Target, the HTH-type transcriptional repressor YvoA: MAGIDTESPVPKYYQLKEIIRDMIEKEELRAGQAIPSEREFCERYGISRMTARQAIMELVNEGLLYREQGRGTFVAEKKLQQEAARLTSFTQDMRDRGMRPSSRVLELEMEPAGPVVARMLGVDRGIRIVRLRRVRDADGEPMALETSHLLYEVAKDVLDVDLSKRSLYEELGKVGVRMSRAEQSYEAGLVNEAEAEHLGVPAGSPALLIERITFDQNDRPFEYVKSTYRADRYRVTTVLYPQ
Starting binder, a 71-residue minibinder: MEENLTEREREIVEKLRNIKNILLVLEDNIEDFIEEIKEGEADDEEIEEFIDFLLSQFNFIEKIIKEIKSL

Predicted starting complex, target first:
Amino acid sequence: MAGIDTESPVPKYYQLKEIIRDMIEKEELRAGQAIPSEREFCERYGISRMTARQAIMELVNEGLLYREQGRGTFVAEKKLQQEAARLTSFTQDMRDRGMRPSSRVLELEMEPAGPVVARMLGVDRGIRIVRLRRVRDADGEPMALETSHLLYEVAKDVLDVDLSKRSLYEELGKVGVRMSRAEQSYEAGLVNEAEAEHLGVPAGSPALLIERITFDQNDRPFEYVKSTYRADRYRVTTVLYPQ
Amino acid sequence: MEENLTEREREIVEKLRNIKNILLVLEDNIEDFIEEIKEGEADDEEIEEFIDFLLSQFNFIEKIIKEIKSL
């Protein structure tokens, strides 16, 4: 049940933030819809005006809400929420960790979608895809071996572009493709023989295996990525709260 | 126009829009708090709390500006 627990060590403004975020996630508040006013939140939850102000402002800071002067505070469009909410490129992820990113392109080829790629992208087997393999470096050392599979109809204009020098997502943006969300999984694994040379570690070294499916502005999958990260250099951290 | 932007330019626009939205909220918060003071609904402690809130938001805006400078 949505309520504010005054006995919790979690600040009241944070609790209200999560209540509002949950309403958005459950589509009880939809994109473009006005949220309740600060006064309504104060009355509903028995909190101070400052608590409500803090919660609302933090959601604005995160890009989930926006203000229209004289009209109120509204739920932002899904695309804007995604950019504020944590979907990062390798480049941005390394910057957030205080590291300098770079890349080397190993392969850029067209091929028919095999069964796994077809399933992940929601297309028929044999549909043309672009396979892009890169070594992703941080501070001049290999961090990950990344294999991206993109729908050909999405990626065809990037086939002639030097992706060691240009951003894949920037080039996709030029043809009208924007990320809206991604689904990502993590699994422990070992660096295999083929990967070991590119990653600069012995085969059998610990790895974090990351898979991502990225969706465009119309919520259609366009990219499936498999990555092998050096587990001695890469850590995933998240903050969890009790319910 | 946003369809023709580079990745860097899109990131700059997004950050500037975030600053704009913060400022719009702050404008309304300030107007509302002025009325609370005039109606006798804000004591000295609440005034200090509001000032601290303002400072924190301007520090956050400054952080965003510094991020833009680094792009």

YvoA is a bacterial DNA-binding repressor. The patch in play here combines a helical stretch (Glu38, then Arg49 to Asn61) with a neighbouring strand and its loops (Tyr66 to Gln69). It is a mixed surface: greasy around Met50, Ile56, Met57 and Val60, and positively charged at Arg49, Arg53 and Arg67.

The starting binder meets it with two helices. On the first, Val25 and Leu26 rest against target Met57, Leu24 lies along target Arg67, and Asn18 hydrogen-bonds to the backbone of target Asn61. Asn21 touches target Tyr66. Further along, binder Asp28 forms a salt bridge with target Arg67, Asn29 hydrogen-bonds to target Glu38, and Glu36 pairs with target Arg49 and Arg53. On the second helix, Phe53 covers target Met50 and Met57, while Phe60 sits against target Asn61. One oddity is binder Asp32, which lies close to target Glu38, so two negative charges are near each other.

Every structure and every outcome below is computed; nothing has been measured in the lab. Each step is compared with the parent, meaning the best design so far.

Step 1: Leu24 to Trp

Leu24, on the first helix, becomes Trp. The change is predicted to destabilize the complex, so the parent stays. In the parent, Leu24 lies against target Arg67. With Trp there, the model no longer settles on a binding pose it trusts, so there are no new contacts to read. A likely reason is size: the large indole may not fit where a leucine did.

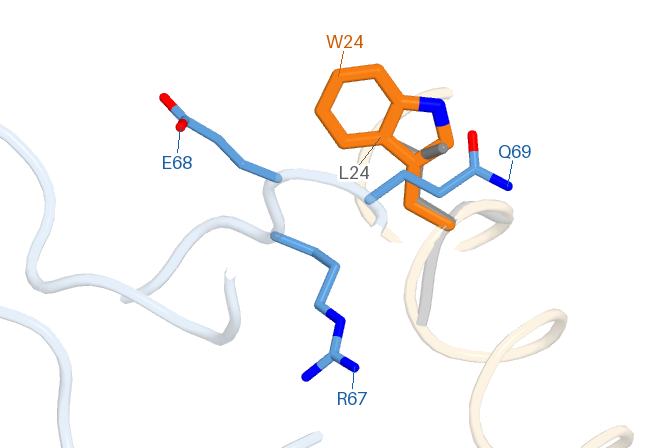
Leu24 to Trp laid onto the earlier design's pose, with the old side chain in gray, the new one in orange and target residues Arg67, Glu68 and Gln69 in blue. Here and below, any dashes link polar atoms that lie close in one sampled model; the text goes by what most predictions agree on, which may be fewer bonds.

Step 2: Val25 to Tyr and Glu27 to Tyr

Two changes on the first helix come together here, and the pair is predicted to destabilize the complex. The parent is kept. Before, Val25 touches target Met57, Val60 and Arg67, and Glu27 hydrogen-bonds to target Gln69. Afterwards the predicted pose is too uncertain to interpret. Two bulky aromatic rings replace a small greasy side chain and a charged one, and crowding is a reasonable guess, but the test cannot say which Tyr does the harm.

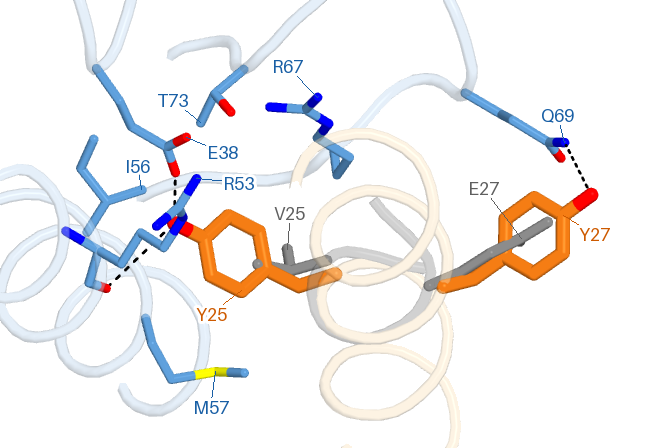
Val25 to Tyr and Glu27 to Tyr, shown near target residues Glu38, Arg53, Ile56, Met57, Arg67, Gln69 and Thr73.

Step 3: Asn21 to Ser

Asn21 becomes Ser, a smaller side chain that is still polar. This single change is predicted to stabilize the complex, and it becomes the new parent. Asn21 only touches target Tyr66. Ser21 keeps that contact, adds one to target Arg67, and hydrogen-bonds to the Arg67 backbone. The gain comes despite losses nearby: Ile22 leaves target Asn61, Val25 leaves target Val60, and Glu27 drops its hydrogen bond to target Gln69. The likely inference is that a small hydroxyl suits this close approach to the strand.

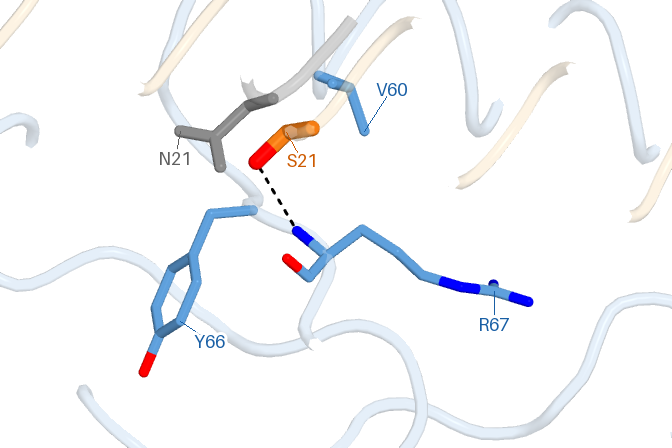
Asn21 to Ser beside target residues Val60, Tyr66 and Arg67.

Step 4: Asn18 to His and Val25 to Leu

Both changes are on the first helix, and together they are predicted to stabilize the complex further. Both are carried forward. Asn18 hydrogen-bonds to the backbone of target Val60 in the parent; His18 does so to the backbones of both Val60 and Asn61, and also rests against Asn61. Val25 touches target Met57 and Arg67, and the longer Leu25 reaches Ile56 as well. Phe50, on the second helix, picks up target Arg53. More greasy surface at 25 and more polar contact at 18 both fit the result, though their shares can't be separated here.

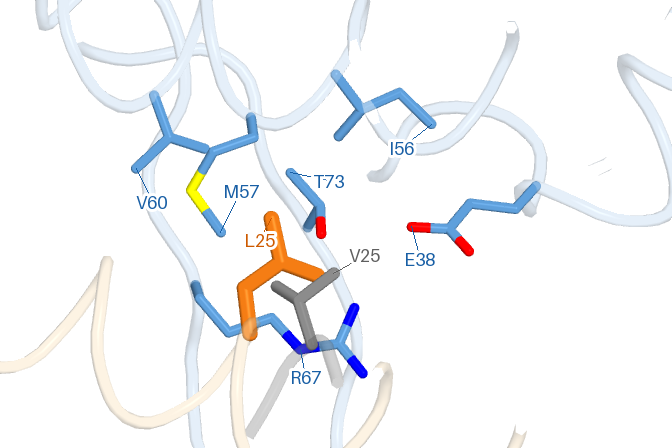
Val25 to Leu with target residues Glu38, Ile56, Met57, Val60, Arg67 and Thr73.

Step 5: Ser21 to Tyr, Leu24 to Gln and Phe50 to Gln

This triple change is predicted to destabilize the complex by a large margin, and the parent is retained. Ser21 gives up its place against target Tyr66 and Arg67, Leu24 its contacts with target Arg67, Glu68 and Gln69, and Phe50 its contact with target Arg53. No dependable pose replaces them. The set puts a bulky ring where a small side chain works and swaps two greasy residues for polar ones. Either could hurt, and the blame can't be divided.

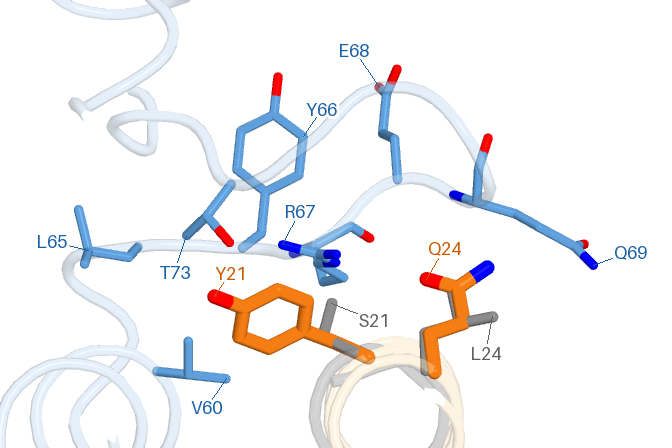
Ser21 to Tyr and Leu24 to Gln laid onto the earlier design's pose, near target residues Val60, Leu65, Tyr66, Arg67, Glu68, Gln69 and Thr73.

Step 6: Glu7 to Lys, Leu24 to Ile and Phe53 to Ile

With these three changes the complex is predicted to be about as stable as before, so the parent is not replaced. Lys7 loses the contact Glu7 has with target Tyr241. Ile24 still touches target Arg67 and Gln69 but not Glu68. Ile53 keeps target Met50, Gln54 and Met57 and lets go of Arg53. Elsewhere, Leu25 gains target Val60, and Phe33 and Phe50 gain Met50, while Ser21 loses its contact with Arg67, Ile22 loses Met57 and Asn29 loses its hydrogen bond to Glu38. Gains and losses seem to offset each other, and both core swaps stay greasy.

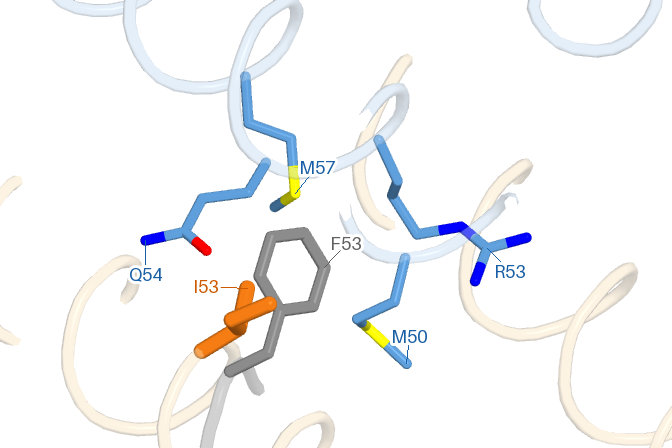
Phe53 to Ile against target residues Met50, Arg53, Gln54 and Met57.

Step 7: Leu24 to Met and Glu49 to Asp

This pair is predicted to destabilize the complex, and neither change is kept. Met24 touches the same target residues as Leu24: Arg67, Glu68 and Gln69. Asp49, one carbon shorter than Glu49, no longer holds a steady contact with target Met50. That loss is the only visible difference, but it is small, and Met24 could contribute in ways the contacts don't show.

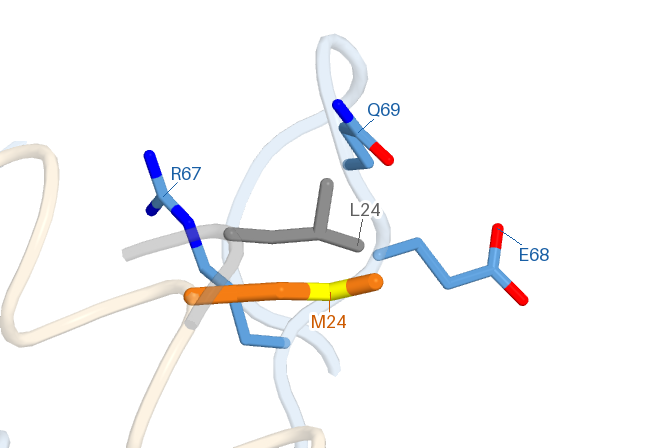
Leu24 to Met beside target residues Arg67, Glu68 and Gln69.

Step 8: Leu26 to Trp

Leu26 to Trp, tested alone, is predicted to destabilize the complex. The parent holds. Trp26 still rests on target Met57, just as Leu26 does, so the direct contact survives. The neighbours fare less well: His18 no longer rests against target Asn61, Ile22 leaves Met57, and Asn29 loses its hydrogen bond to Glu38, with only a Leu25 contact to Val60 gained. The bulk of Trp probably disturbs the fit around it.

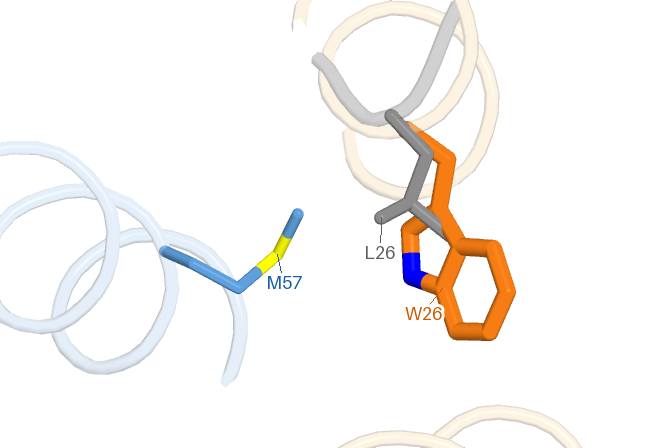
Leu26 to Trp against target residue Met57.

Step 9: Ser21 to Asn and Leu25 to Val

These changes put back the starting residues at both positions while His18 stays. The pair is predicted to destabilize the complex strongly, and the parent remains. Asn21 still touches target Tyr66 and hydrogen-bonds to the backbones of Leu65 and Arg67, so polar contact is not lacking. Val25 reaches target Val60 but loses Ile56. Leu24 also loses target Glu68, and Phe50 loses Arg53. The shorter Val plausibly costs greasy contact, yet the contacts alone don't explain so large a drop.

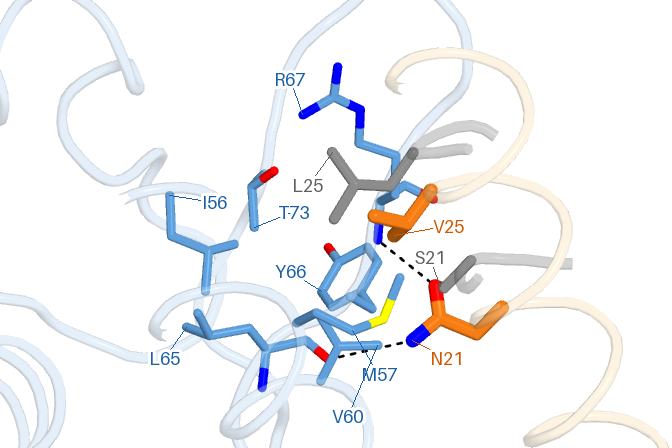
Leu25 to Val and Ser21 to Asn near target residues Ile56, Met57, Val60, Leu65, Tyr66, Arg67 and Thr73.

Step 10: Leu25 to Gln, Phe33 to Arg and Glu49 to Arg

All three changes together are predicted to destabilize the complex by a wide margin, leaving the parent in place. Leu25 sits against target Ile56, Met57 and Arg67, Glu49 touches Met50, and Phe33 makes only a marginal contact with Arg53. The new pose can't be relied on. A polar Gln at a greasy spot, plus two positive charges added near an arginine-bearing surface, would plausibly be unwelcome, but no single change can be singled out.

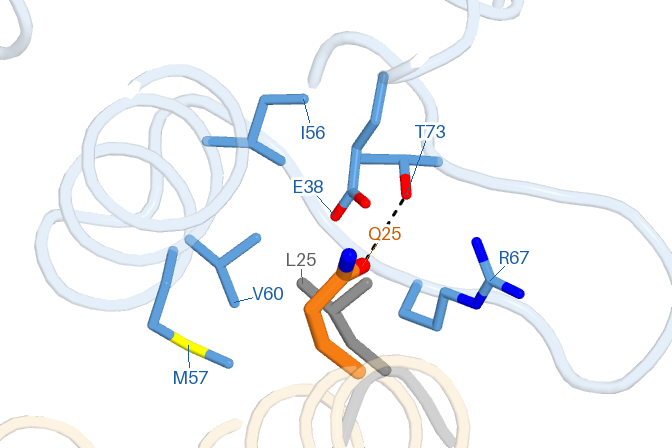
Leu25 to Gln with target residues Glu38, Ile56, Met57, Val60, Arg67 and Thr73.

Step 11: Leu25 to Trp

Here position 25 changes alone, from Leu to Trp, and the complex is predicted to be strongly destabilized. The parent carries on. Leu25 contacts target Ile56, Met57 and Arg67; with Trp25, no trustworthy pose emerges. Trp is greasy too, so size is the likelier problem.

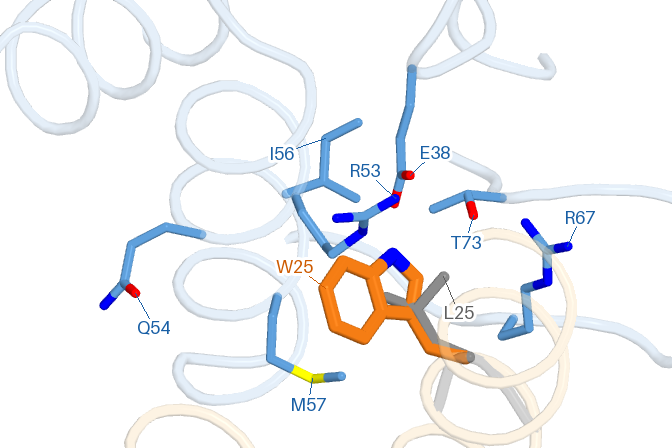
Leu25 to Trp laid onto the earlier design's pose, near target residues Glu38, Arg53, Gln54, Ile56, Met57, Arg67 and Thr73.

Step 12: His18 to Glu, Leu25 to Trp and Asp28 to Tyr

This trio is also predicted to destabilize the complex severely, and the parent is unchanged. At stake are His18's hydrogen bonds to the Val60 and Asn61 backbones, Leu25's greasy contacts, and Asp28's salt bridge with target Arg67. Again the model finds no clear pose. Trp25 is enough by itself to cause a large loss, as step 11 shows, so this step says little about Glu18 or Tyr28.

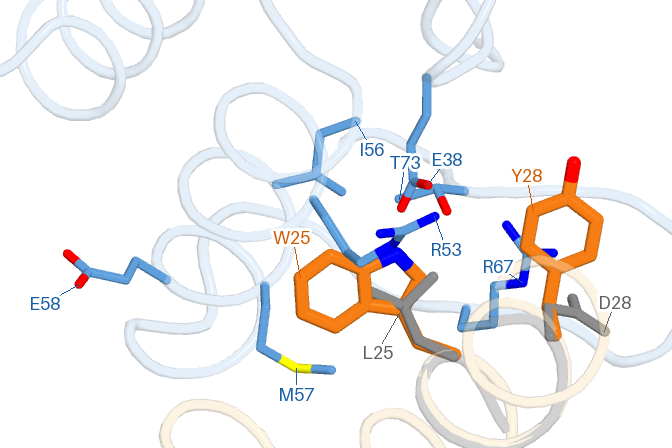
Leu25 to Trp and Asp28 to Tyr laid onto the earlier design's pose, near target residues Glu38, Arg53, Ile56, Met57, Glu58, Arg67 and Thr73.

Step 13: Ser21 to Phe and Asn29 to Gln

The two changes are predicted to destabilize the complex by a lot, and the parent survives. Ser21 hydrogen-bonds to the Arg67 backbone, which Phe's side chain cannot do. Asn29 hydrogen-bonds to target Glu38 and touches Arg53; Gln is similar in chemistry but longer. With the pose unresolved, the Phe looks like the more drastic swap, but that is only an inference.

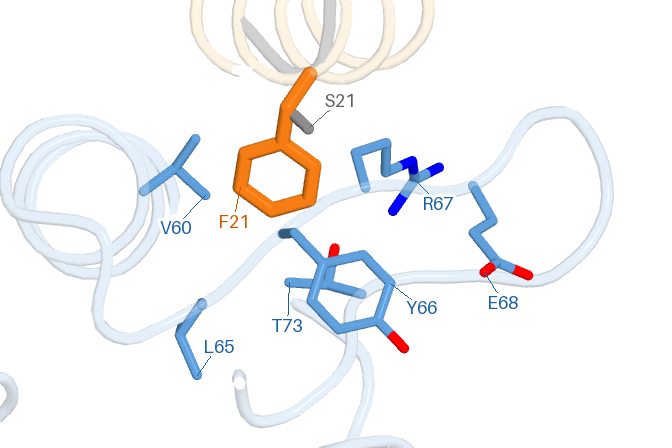
Ser21 to Phe laid onto the earlier design's pose, near target residues Val60, Leu65, Tyr66, Arg67, Glu68 and Thr73.

Step 14: His18 to Ser

His18 to Ser is predicted to destabilize the complex, so His stays. Ser18 has no lasting contact with the target, whereas His18 hydrogen-bonds to the backbones of Val60 and Asn61 and rests on Asn61. Leu25 also loses target Ile56, while Asp28 adds a contact with Arg67. Ser is probably too short to reach what His reaches.

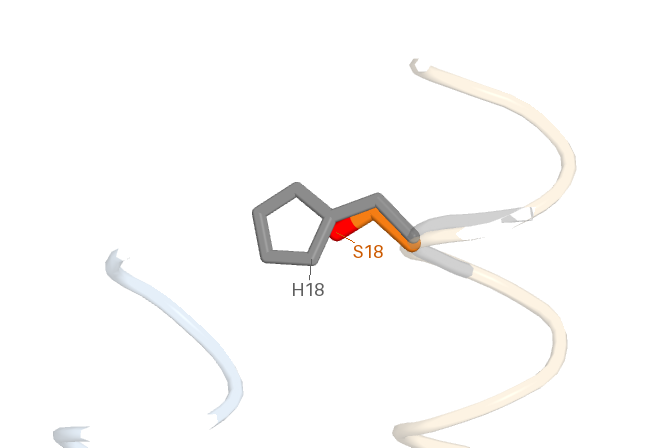
His18 to Ser, with the old binder laid onto the new pose and no target residue close enough to be drawn.

Step 15: Glu36 to Arg

This charge reversal near the end of the first helix is predicted to destabilize the complex heavily, and it is not adopted. Glu36 forms salt bridges with target Arg49 and Arg53. Arg36 makes no stable contact, and the whole pose shifts; Ile22 loses target Met57 and Asn29 its hydrogen bond to Glu38. Like charges repelling is the natural reading.

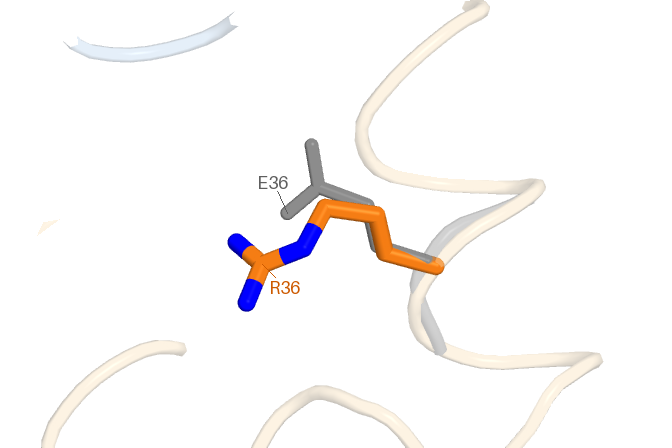
Glu36 to Arg, with the old binder laid onto the new pose and no target residue close enough to be drawn.

Step 16: Glu7 to Pro, Leu54 to Val and Ser56 to Lys

Taken together, these three changes are predicted to stabilize the complex, and all of them enter the new parent. Pro7 loses Glu7's contact with target Tyr241, and position 54 has no steady target contact before or after. Lys56, on the second helix, is the one that gains something: a salt bridge with target Glu58, where Ser56 touches nothing. That opposite-charge pairing is a plausible source of the gain, though the trio was never split up.

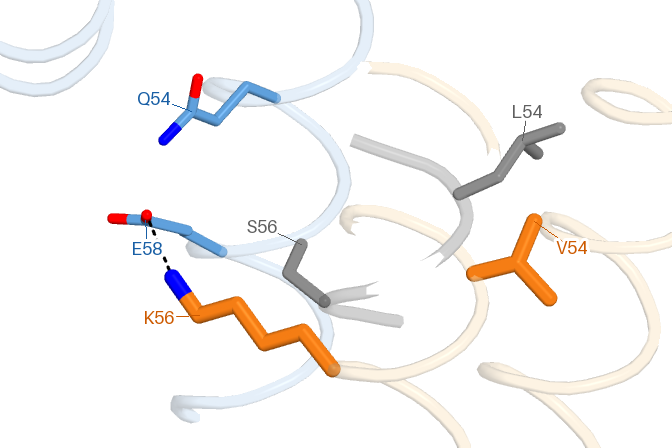
Ser56 to Lys and Leu54 to Val near target residues Gln54 and Glu58.

Step 17: Phe60 to Val

Phe60 to Val leaves the predicted stability of the complex essentially where it was, so the parent keeps its Phe. Both side chains rest against target Asn61. The ring appears to add little here that a smaller greasy residue can't supply.

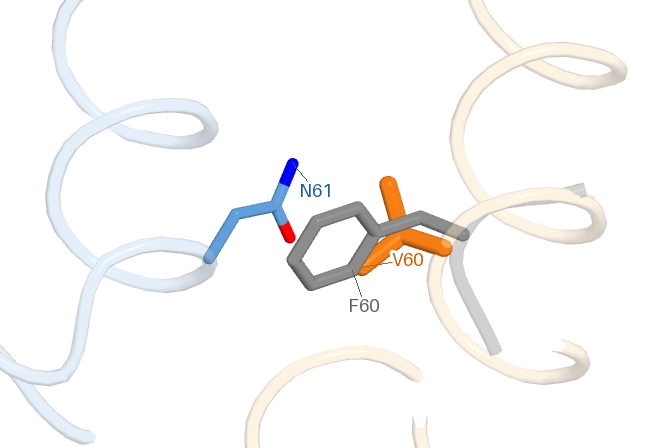
Phe60 to Val beside target residue Asn61.

Where it ends up

The best design is the parent from step 16. It differs from the start by Glu7 to Pro, Asn18 to His, Asn21 to Ser, Val25 to Leu, Leu54 to Val and Ser56 to Lys, and its complex is predicted to be far more stable than the starting one.

Final binder: MEENLTPREREIVEKLRHIKSILLLLEDNIEDFIEEIKEGEADDEEIEEFIDFVLKQFNFIEKIIKEIKSL

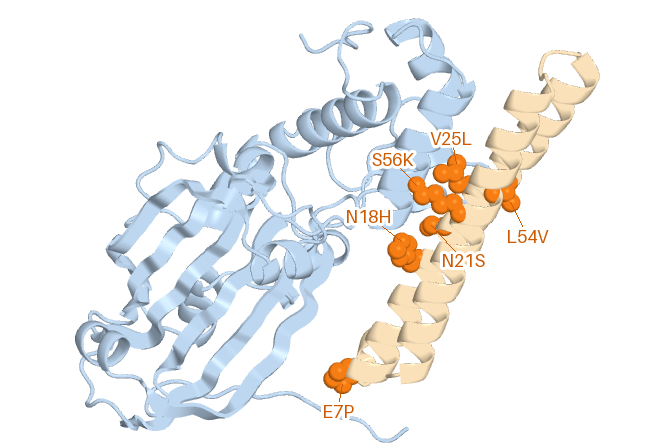
The whole final complex, with the target in pale blue, the binder in pale orange and the side chains that differ from the start as orange spheres.

What this target wants from a binder

The predictions favor a first helix that fits closely and carries most of the interface. Position 25 wants a mid-sized greasy side chain: Leu serves well against Ile56, Met57, Val60 and Arg67 of the target, and Trp alone is very costly. Leu is also the safe choice at 24 and 26, where Trp alone hurts; Ile at 24 appears tolerable, though it was tried only alongside other changes. Position 21 favors a small polar residue, with Ser beating Asn in a direct swap. Tyr and Phe there appear only in failing combinations, so the case against them is suggestive. Position 18 favors His over Ser, since His reaches the backbones of Val60 and Asn61.

Charge should complement the target. Glu36 facing Arg49 and Arg53 is worth protecting, and reversing it is heavily penalized. Asp28 opposite Arg67 looks sensible on the same grounds but was never tested alone. On the second helix, Lys56 opposite Glu58 is promising, with credit shared among three changes. Positions 53 and 60 want something greasy but seem less fussy about shape: Val is as good as Phe at 60, and Ile at 53 was part of a neutral set. What to avoid, then, is oversized aromatics along the first helix and positive charge facing the target's arginines.